# Side-chain swaps in a minibinder against a DUF4326 protein

The surface this binder covers combines a helical patch of leucine, tyrosine, histidine and arginine with neighbouring loops rich in basic residues, and a lysine on a strand. It belongs to a bacterial DUF4326 domain-containing protein. All structures and binding outcomes here are computed, and none is measured in an experiment.

Target sequence: MGLMDGTPPQRIQRRRVKGWQLPEGAIIVTRPTRWGNPFEVGAMVQQFPGGYAKPYEGSRPPGVYPGDADRPGGYEIRPVADRADAVGLFRAHLLRYPALLIPPIRQHLHGRDLACWCPLTDAYGNPVPCHADVLLRVAAGEEP

Starting minibinder, 91 residues: PSLPELLESFADFSREELVDALAYYLFIQFGPDYGGYYFPDDDDDDDDDEEERLRRQREFRREAREYIRRRFARMPTLEERREYVAREVAQ

The two are predicted to dock like this:
């Protein structure tokens, strides 16, 4: 009875193929759900000193911009480079707003498998990073 | 989270960081969101619908920031703004 041999919650690859169904009890964590990663590969971000960023919706070209009264440290406008970058930005996002973001993750995603489009492994068998991995850790009570 | 914990977590936030924090909170609470449930119809032109949903989310966040800035115009100090944000989040 005291054994902890249950399978821990896992990331599931959500697929756009005929016949695929979301397993019962799993939660979709892709956009446009509230669990989605706001940082999409190729999309622009505004990145601040300290590494946190937010999606950039303006028209400034990529580049480094000096600070002003509202943003004294300046910022960079840049695209999200790859999946690992997107996941790192997601971690920084959670750490910027921990009081807002961590409790709902723990409340709603605890014990649940999480479905996202990212493959689990690449062609060489190496793990593929996904923001769902961050959500799984946080939901289990760990830090991002 | 308690009001004291929120005030502590926002202690070093600038005006714009408080705007961003509350706007994101309002988005999570009231924004267009299909969170946590199964999407049964993935075999249509879902890419166009998905892009429109994402656009509505971006628009909500932009409008939330504008709303918060209007509220902040009536709060002369950063401390008052910080307390306002913390109370809104703590409910």
């Amino acid at each position: 009875m005291g054994l902890m041999d249950g399978t821990p919650p896992q990331r599931i690859q959500r697929r756009r193929v005929k016949g695929w169904q979301l397993p019962e009890g799993a939660i979709i964590v892709t956009r446009p759900t509230r669990w989605g990663n706001p940082f999409e590969v190729g999309a622009m971000v505004q990145q601040f000193p300290g590494g946190y960023a937010k999606p950039y919706e303006g028209s400034r070209p990529p580049g480094v911009y000096p600070g002003d009264a509202d943003r004294p440290g300046g910022y960079e406008i840049r695209p999200v480079a790859d999946r690992a970058d997107a996941v790192g930005l997601f971690r920084a996002h959670l750490l910027r707003y921990p009081a807002l973001l961590i409790p709902p993750i723990r409340q709603h995603l605890h014990g649940r498998d999480l479905a996202c489009w990212c493959p689990l492994t690449d062609a060489y068998g190496n793990p593929v990073p996904c923001h769902a991995d961050v959500l799984l850790r946080v939901a289990a009570g760990e830090e991002p | 989270p308690s009001l004291p914990e929120l005030l502590e977590s926002f202690a070093d936030f600038s005006r714009e960081e408080l705007v961003d924090a509350l706007a994101y909170y309002l988005f999570i609470q009231f924004g267009p969101d299909y969170g946590g449930y199964y999407f049964p119809d993935d075999d249509d032109d879902d890419d166009d619908d998905e892009e429109e949903r994402l656009r509505r989310q971006r628009e909500f966040r932009r409008e939330a920031r504008e709303y918060i800035r209007r509220r902040f115009a009536r709060m002369p100090t950063l401390e008052e703004r910080r307390e306002y944000v913390a109370r809104e989040v703590a409910q």

Each trial makes one or more swaps in the binder and is compared with the parent sequence, meaning the best design so far.

## Trial 1

Q: What does Gln57Lys, in binder helix 3, do?

A: Predicted binding is weaker. Glutamine rests on target Pro32 and hydrogen-bonds to its backbone. Lysine does neither and sits near target Arg31, while the pose shifts. The lost bond and the meeting of positive charges probably both hurt. The parent sequence stays.

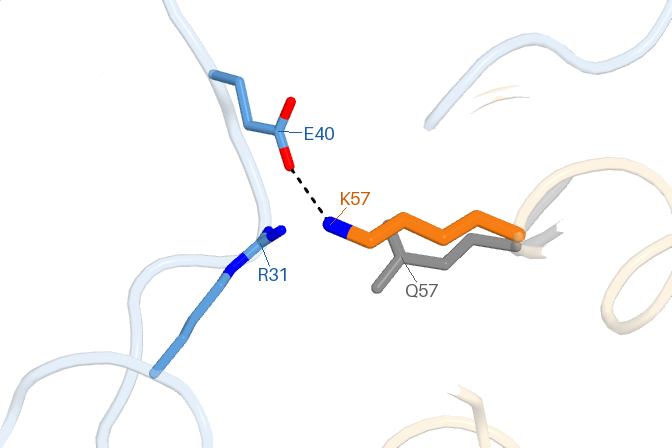
Gln57Lys near target Arg31 and Glu40, with the old binder overlaid on the new pose, the old side chain gray, the new one orange and target residues blue. Here and below, any dashes link polar atoms that lie close in one sampled model; some don't hold up in repeat predictions, and the text doesn't count them.

## Trial 2

Q: How does Phe13Val/Asp46Ser, in a loop and helix 3, fare?

A: Computed binding is about level, so neither swap is kept. Phe13 lies against target Arg96 and Tyr97, which the smaller valine only grazes. Ser46 loses a faint contact with target Arg16. The pose shifts and binder Leu6 meets target Ala99, perhaps compensating.

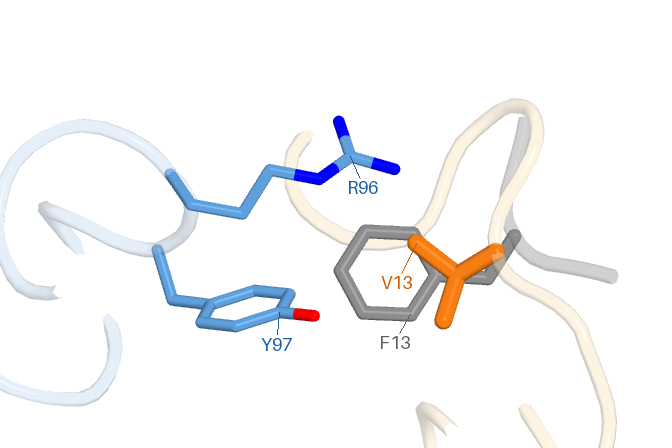
Phe13Val beside target Arg96 and Tyr97.

## Trial 3

Q: What follows from the loop swap Asp33Gln?

A: Predicted binding hardly changes. Aspartate has no lasting partner here, whereas glutamine leans on target Arg34, and binder Gly36 gains a backbone hydrogen bond with target Ile28. These additions bring no clear benefit, and Asp33 stays.

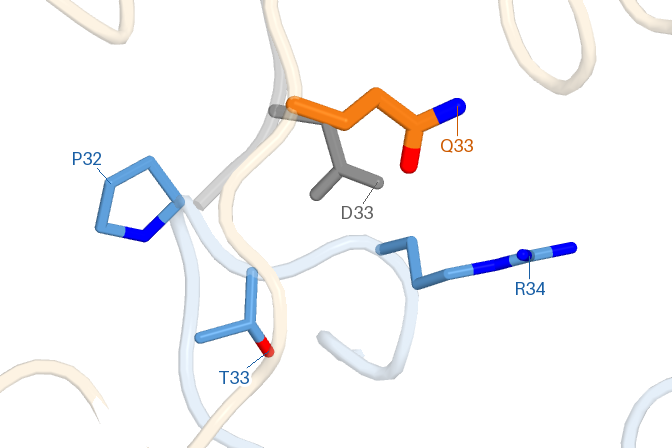
Asp33Gln with target Pro32, Thr33 and Arg34.

## Trial 4

Q: And Tyr38Leu, further along that loop?

A: It scores level with the parent sequence and is dropped. Unlike tyrosine, leucine settles against the nonpolar Leu22 and Ile28 of the target. However, binder Pro1 leaves target Ala99 and binder Phe39 leaves target Thr33, which may cancel the benefit.

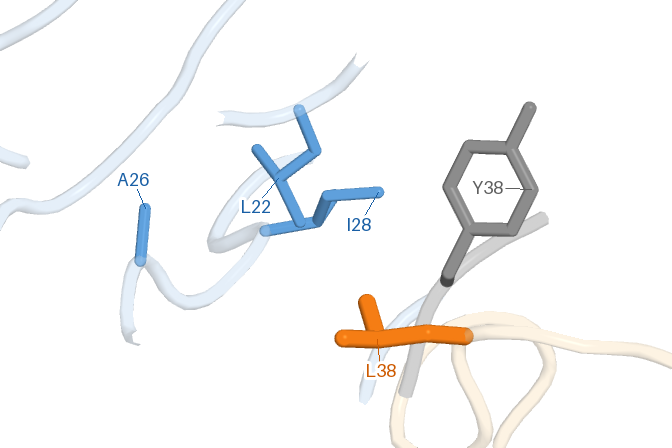
Tyr38Leu with target Leu22, Ala26 and Ile28.

## Trial 5

Q: What happens with Asp20Asn/Phe39Trp, in helix 2 and the following loop?

A: The result is a large predicted loss, and the pair is discarded. Neutral Asn20 cannot keep aspartate's salt bridge to target Lys54. Trp39 touches target Leu22 instead of Ile28 and Thr33, and the pose moves. The broken charge pair is a plausible cause, but neither swap is tested alone.

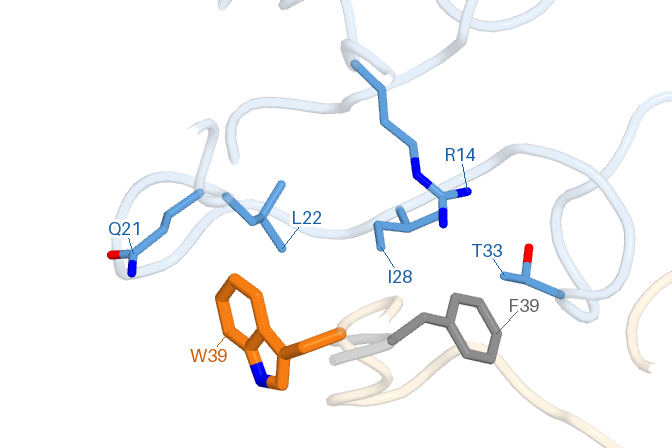
Phe39Trp among target Arg14, Leu22, Ile28 and Thr33.

## Trial 6

Q: What is the effect of Glu17Leu in helix 2?

A: Computed binding goes down sharply, so Glu17 stays. Glutamate forms a salt bridge with target Arg96, which leucine cannot do. The variant has no reliable placement on the target, so its contacts cannot be read, but the result suggests that this charge pair anchors the helix.

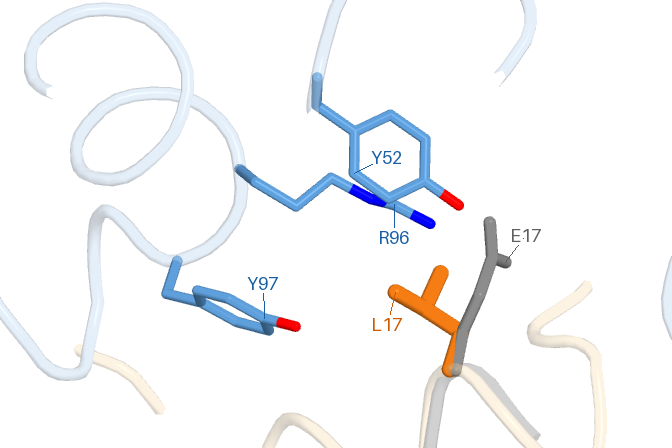
Glu17Leu overlaid on the earlier design's pose, near target Tyr52, Arg96 and Tyr97.

## Trial 7

Q: Where does Phe10Ser/Phe39Tyr, in helix 1 and a loop, lead?

A: There is no clear predicted gain or loss, and the parent sequence stands. Ser10 brushes target Tyr97, where phenylalanine had no regular contact. Tyr39 gives up target Ile28 and Thr33, while in a shifted pose binder Glu17 and Asp20 reach target Tyr52. The packing of Phe39 therefore seems replaceable.

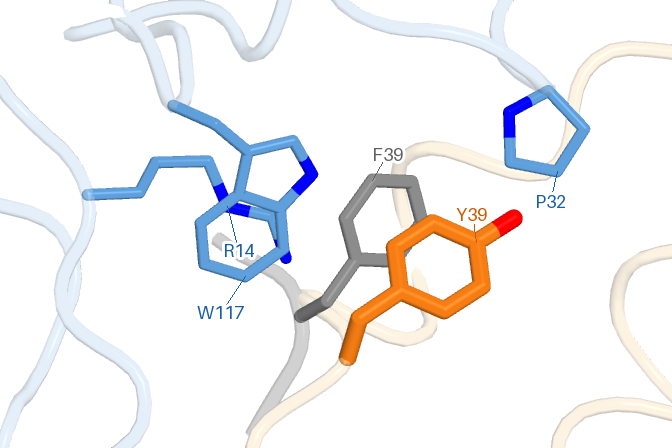
Phe39Tyr near target Arg14, Pro32 and Trp117, with the old binder overlaid on the new pose.

## Trial 8

Q: What does Ala21Phe do in helix 2?

A: It is predicted to destabilize the complex and is not kept. Alanine sits against target Tyr97, and phenylalanine reaches Leu100 as well. More contact is no help here, possibly because the ring crowds a place where the helix runs close to the target.

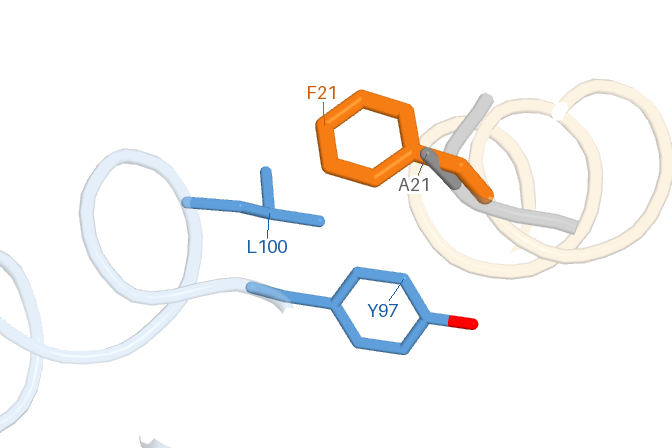
Ala21Phe against target Tyr97 and Leu100.

## Trial 9

Q: How does Phe10Leu in helix 1 fare?

A: Predicted binding is stronger, and this becomes the parent sequence. Phenylalanine has no stable target contact, and leucine only skims target Leu100. The pose shifts, bringing binder Pro1 onto target Pro103, binder Leu6 onto target Ala99 and binder Asp33 onto target Thr33. Better seating may explain the gain, though some of these contacts also arise without benefit in Trial 2.

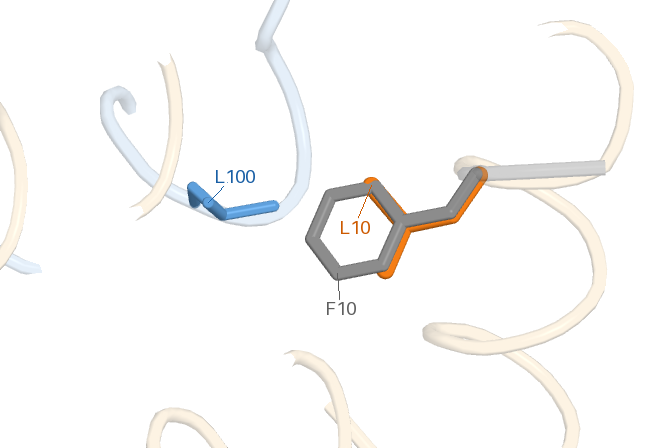
Phe10Leu beside target Leu100.

## Trial 10

Q: What comes of the loop swap Phe13Leu?

A: Computed binding goes up, and Leu13 is carried forward. Phenylalanine touches target Arg96 and Tyr97, while leucine keeps only Tyr97 in this model. Elsewhere, binder Tyr24 picks up target Pro38. Leucine may fit more comfortably, but the contacts do not settle why it helps.

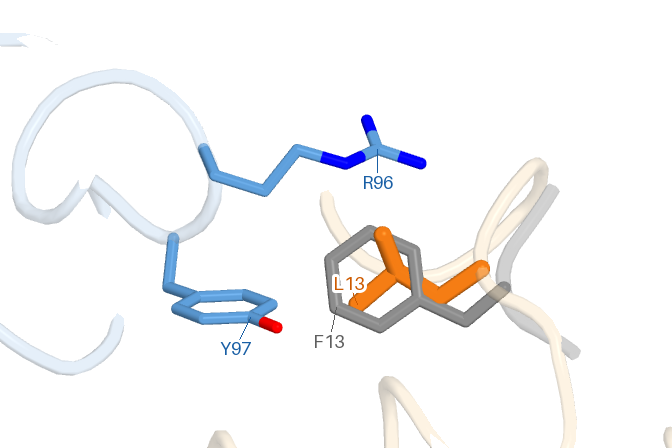
Phe13Leu beside target Arg96 and Tyr97.

## Trial 11

Q: What about Leu54Met/Gln57Lys, both in helix 3?

A: The pair scores far below the parent sequence and is dropped. Met54 keeps leucine's contact with target Pro32 but loses Arg31. Lys57 forfeits glutamine's hydrogen bonds to the backbone of target Pro32 and Thr33, and again approaches Arg31. Binder Asp33 and Tyr34 also lose their hydrogen bonds to this loop. Trial 1 makes lysine the likelier cause.

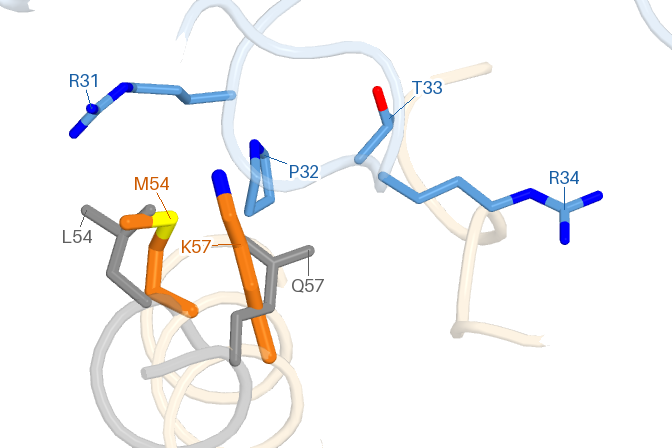
Leu54Met/Gln57Lys along target Arg31, Pro32, Thr33 and Arg34.

## Trial 12

Q: What does the loop swap Ser14Asn change?

A: Predicted binding holds steady, and Ser14 stays. Serine just reaches target Asp70, and asparagine lightly touches both Asp70 and Pro72. Neither polar side chain engages firmly, which fits a peripheral position.

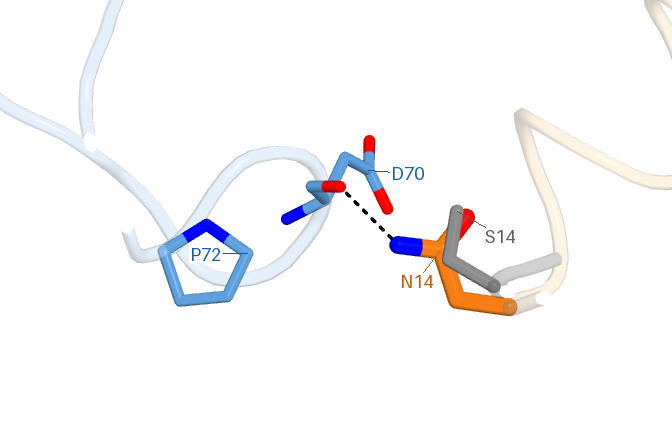
Ser14Asn near target Asp70 and Pro72.

## Trial 13

Q: How does Ala21Gly/Tyr24Asp in helix 2 turn out?

A: It is predicted to stabilize the complex, and both swaps enter the parent sequence. Ala21 rests on target Tyr97, whereas glycine only grazes Tyr97, Leu100 and Leu101. Asp24 trades tyrosine's packing against target Pro38, His93 and Leu101 for a hydrogen bond to His93. Binder Glu17 gains packing and a backbone hydrogen bond with target Tyr97. Smaller residues may let the helix settle closer, though the credit cannot be divided between the swaps.

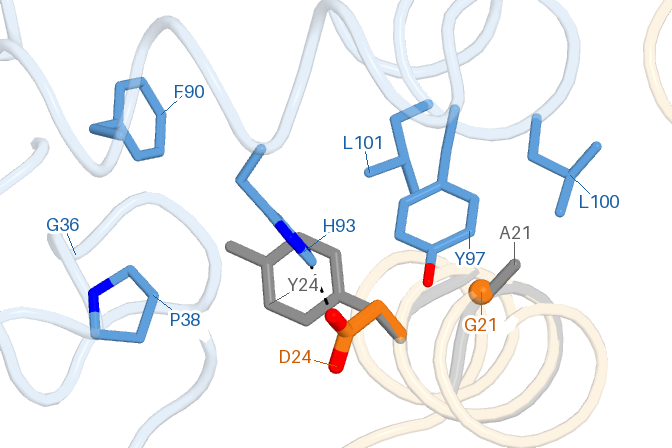
Ala21Gly/Tyr24Asp with target Pro38, His93, Tyr97, Leu100 and Leu101.

## Trial 14

Q: What results from the loop swap Pro40Gly?

A: Computed binding is essentially unchanged, so Pro40 remains. Proline lies against target Arg16, and the more flexible glycine loses that contact. Binder Tyr38 meanwhile finds target Leu22, so this loop may have alternative ways to sit.

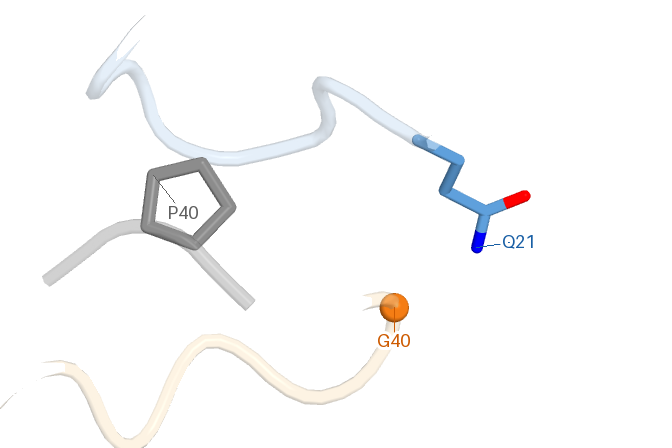
Pro40Gly near target Gln21, with the old binder overlaid on the new pose.

## Trial 15

Q: And Asp41Glu, next door?

A: It scores about the same and is left out. The swap lengthens the side chain and preserves its charge, and neither residue makes sustained contact with the target.

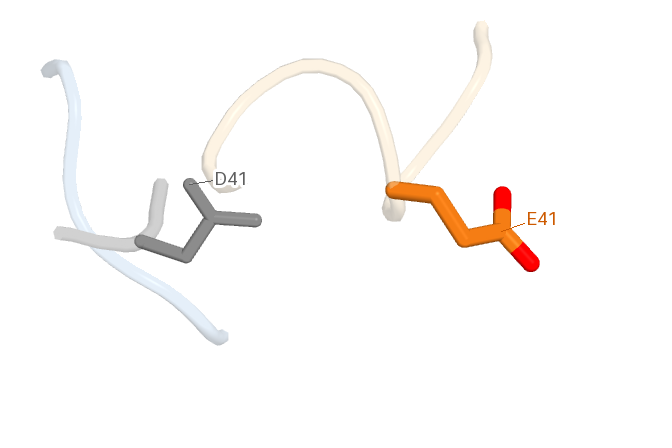
Asp41Glu, with the old binder overlaid on the new pose and no target residue close enough to draw.

## Trial 16

Q: What does Leu54Met do on its own?

A: Predicted binding stays about even, and Leu54 is retained. Both nonpolar side chains cover target Arg31 and Pro32. New polar links elsewhere, including binder Glu50 with target Arg16, add no clear advantage. Although the parent sequence has changed since Trial 11, this tolerance points further to Lys57 as the cause of that loss.

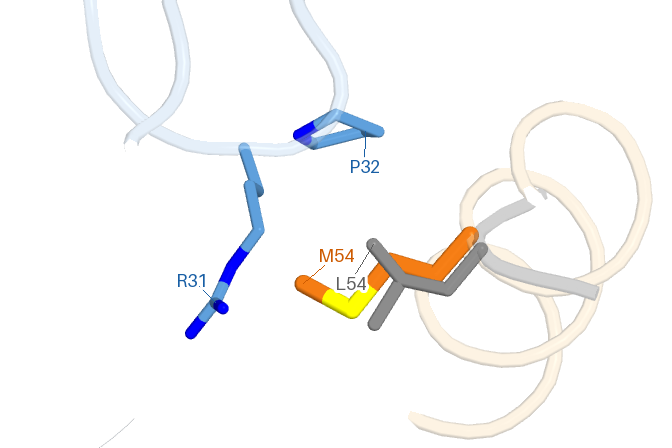
Leu54Met against target Arg31 and Pro32.

## Trial 17

Q: How does Ser9Ala in helix 1 compare?

A: Computed binding barely moves, and the swap is not adopted. Serine and alanine both just brush target Ala99, so the hydroxyl appears to contribute little.

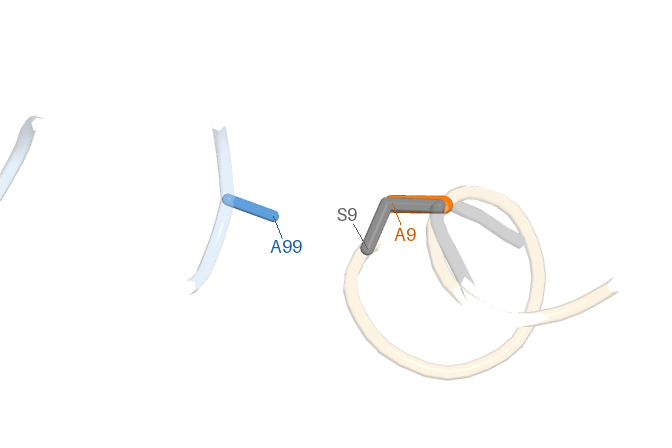
Ser9Ala beside target Ala99.

## Trial 18

Q: What is the effect of the loop swaps Leu13Tyr/Tyr34Ser?

A: The pair scores on a par with the parent sequence, which stays. Like leucine in the current model, Tyr13 lies against target Arg96 and Tyr97, and it adds a hydrogen bond to the Arg96 backbone. Ser34 loses tyrosine's packing and backbone hydrogen bond with target Pro32, and binder Asp33 loosens too. A gain may be masking a loss, but the swaps are not separated.

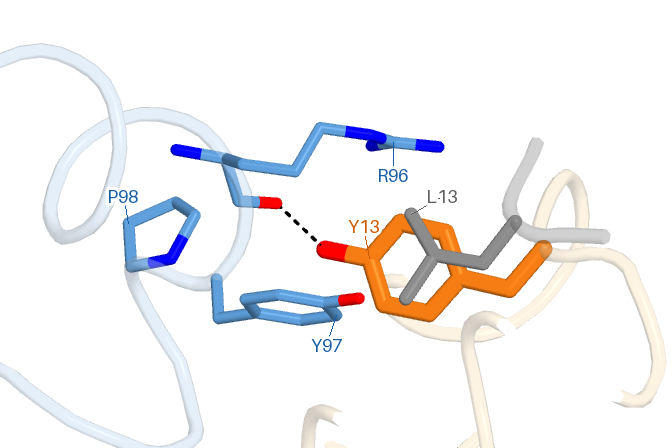
Leu13Tyr with target Arg96, Tyr97 and Pro98.

## The resulting design

The best design comes from Trial 13 and carries Phe10Leu/Phe13Leu/Ala21Gly/Tyr24Asp. Its predicted binding is much stronger than that of the starting design, and its interface is modelled with confidence.

Final sequence: PSLPELLESLADLSREELVDGLADYLFIQFGPDYGGYYFPDDDDDDDDDEEERLRRQREFRREAREYIRRRFARMPTLEERREYVAREVAQ

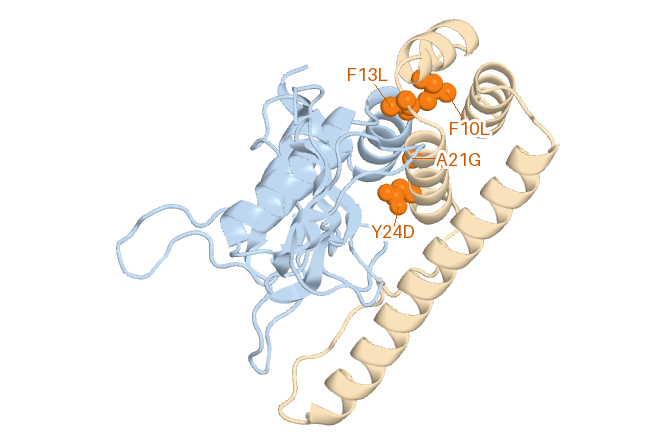
The whole final complex, with the target pale blue, the binder pale orange and the side chains that differ from the start as orange spheres.

## What this target wants

The predictions favor an acidic face on binder helix 2. Glu17 pairs with target Arg96 and has the clearest support. Asp20 pairs with target Lys54 and Asp24 hydrogen-bonds to target His93, though each is tested only alongside another swap. Between them, position 21 seems to need a small residue.

Nearby, the predictions favor leucine over phenylalanine at binder positions 10 and 13. In the final model, Leu10 lies on target Leu100, and Leu13 on target Arg96 and Tyr97. Tyrosine may also serve at 13.

At the target loop from Arg31 to Arg34, they favor a neutral hydrogen-bonding glutamine at binder position 57, with leucine or methionine at 54. Binder Asp33 and Tyr34 also hold this loop in the final model, while positions 9, 14, 40 and 41 tolerate the swaps tried.

The changes to avoid, on these predictions, are removing the acid at binder position 17, placing a bulky ring at 21, bringing a positive charge to 57 beside target Arg31, and combining Asp20Asn with Phe39Trp.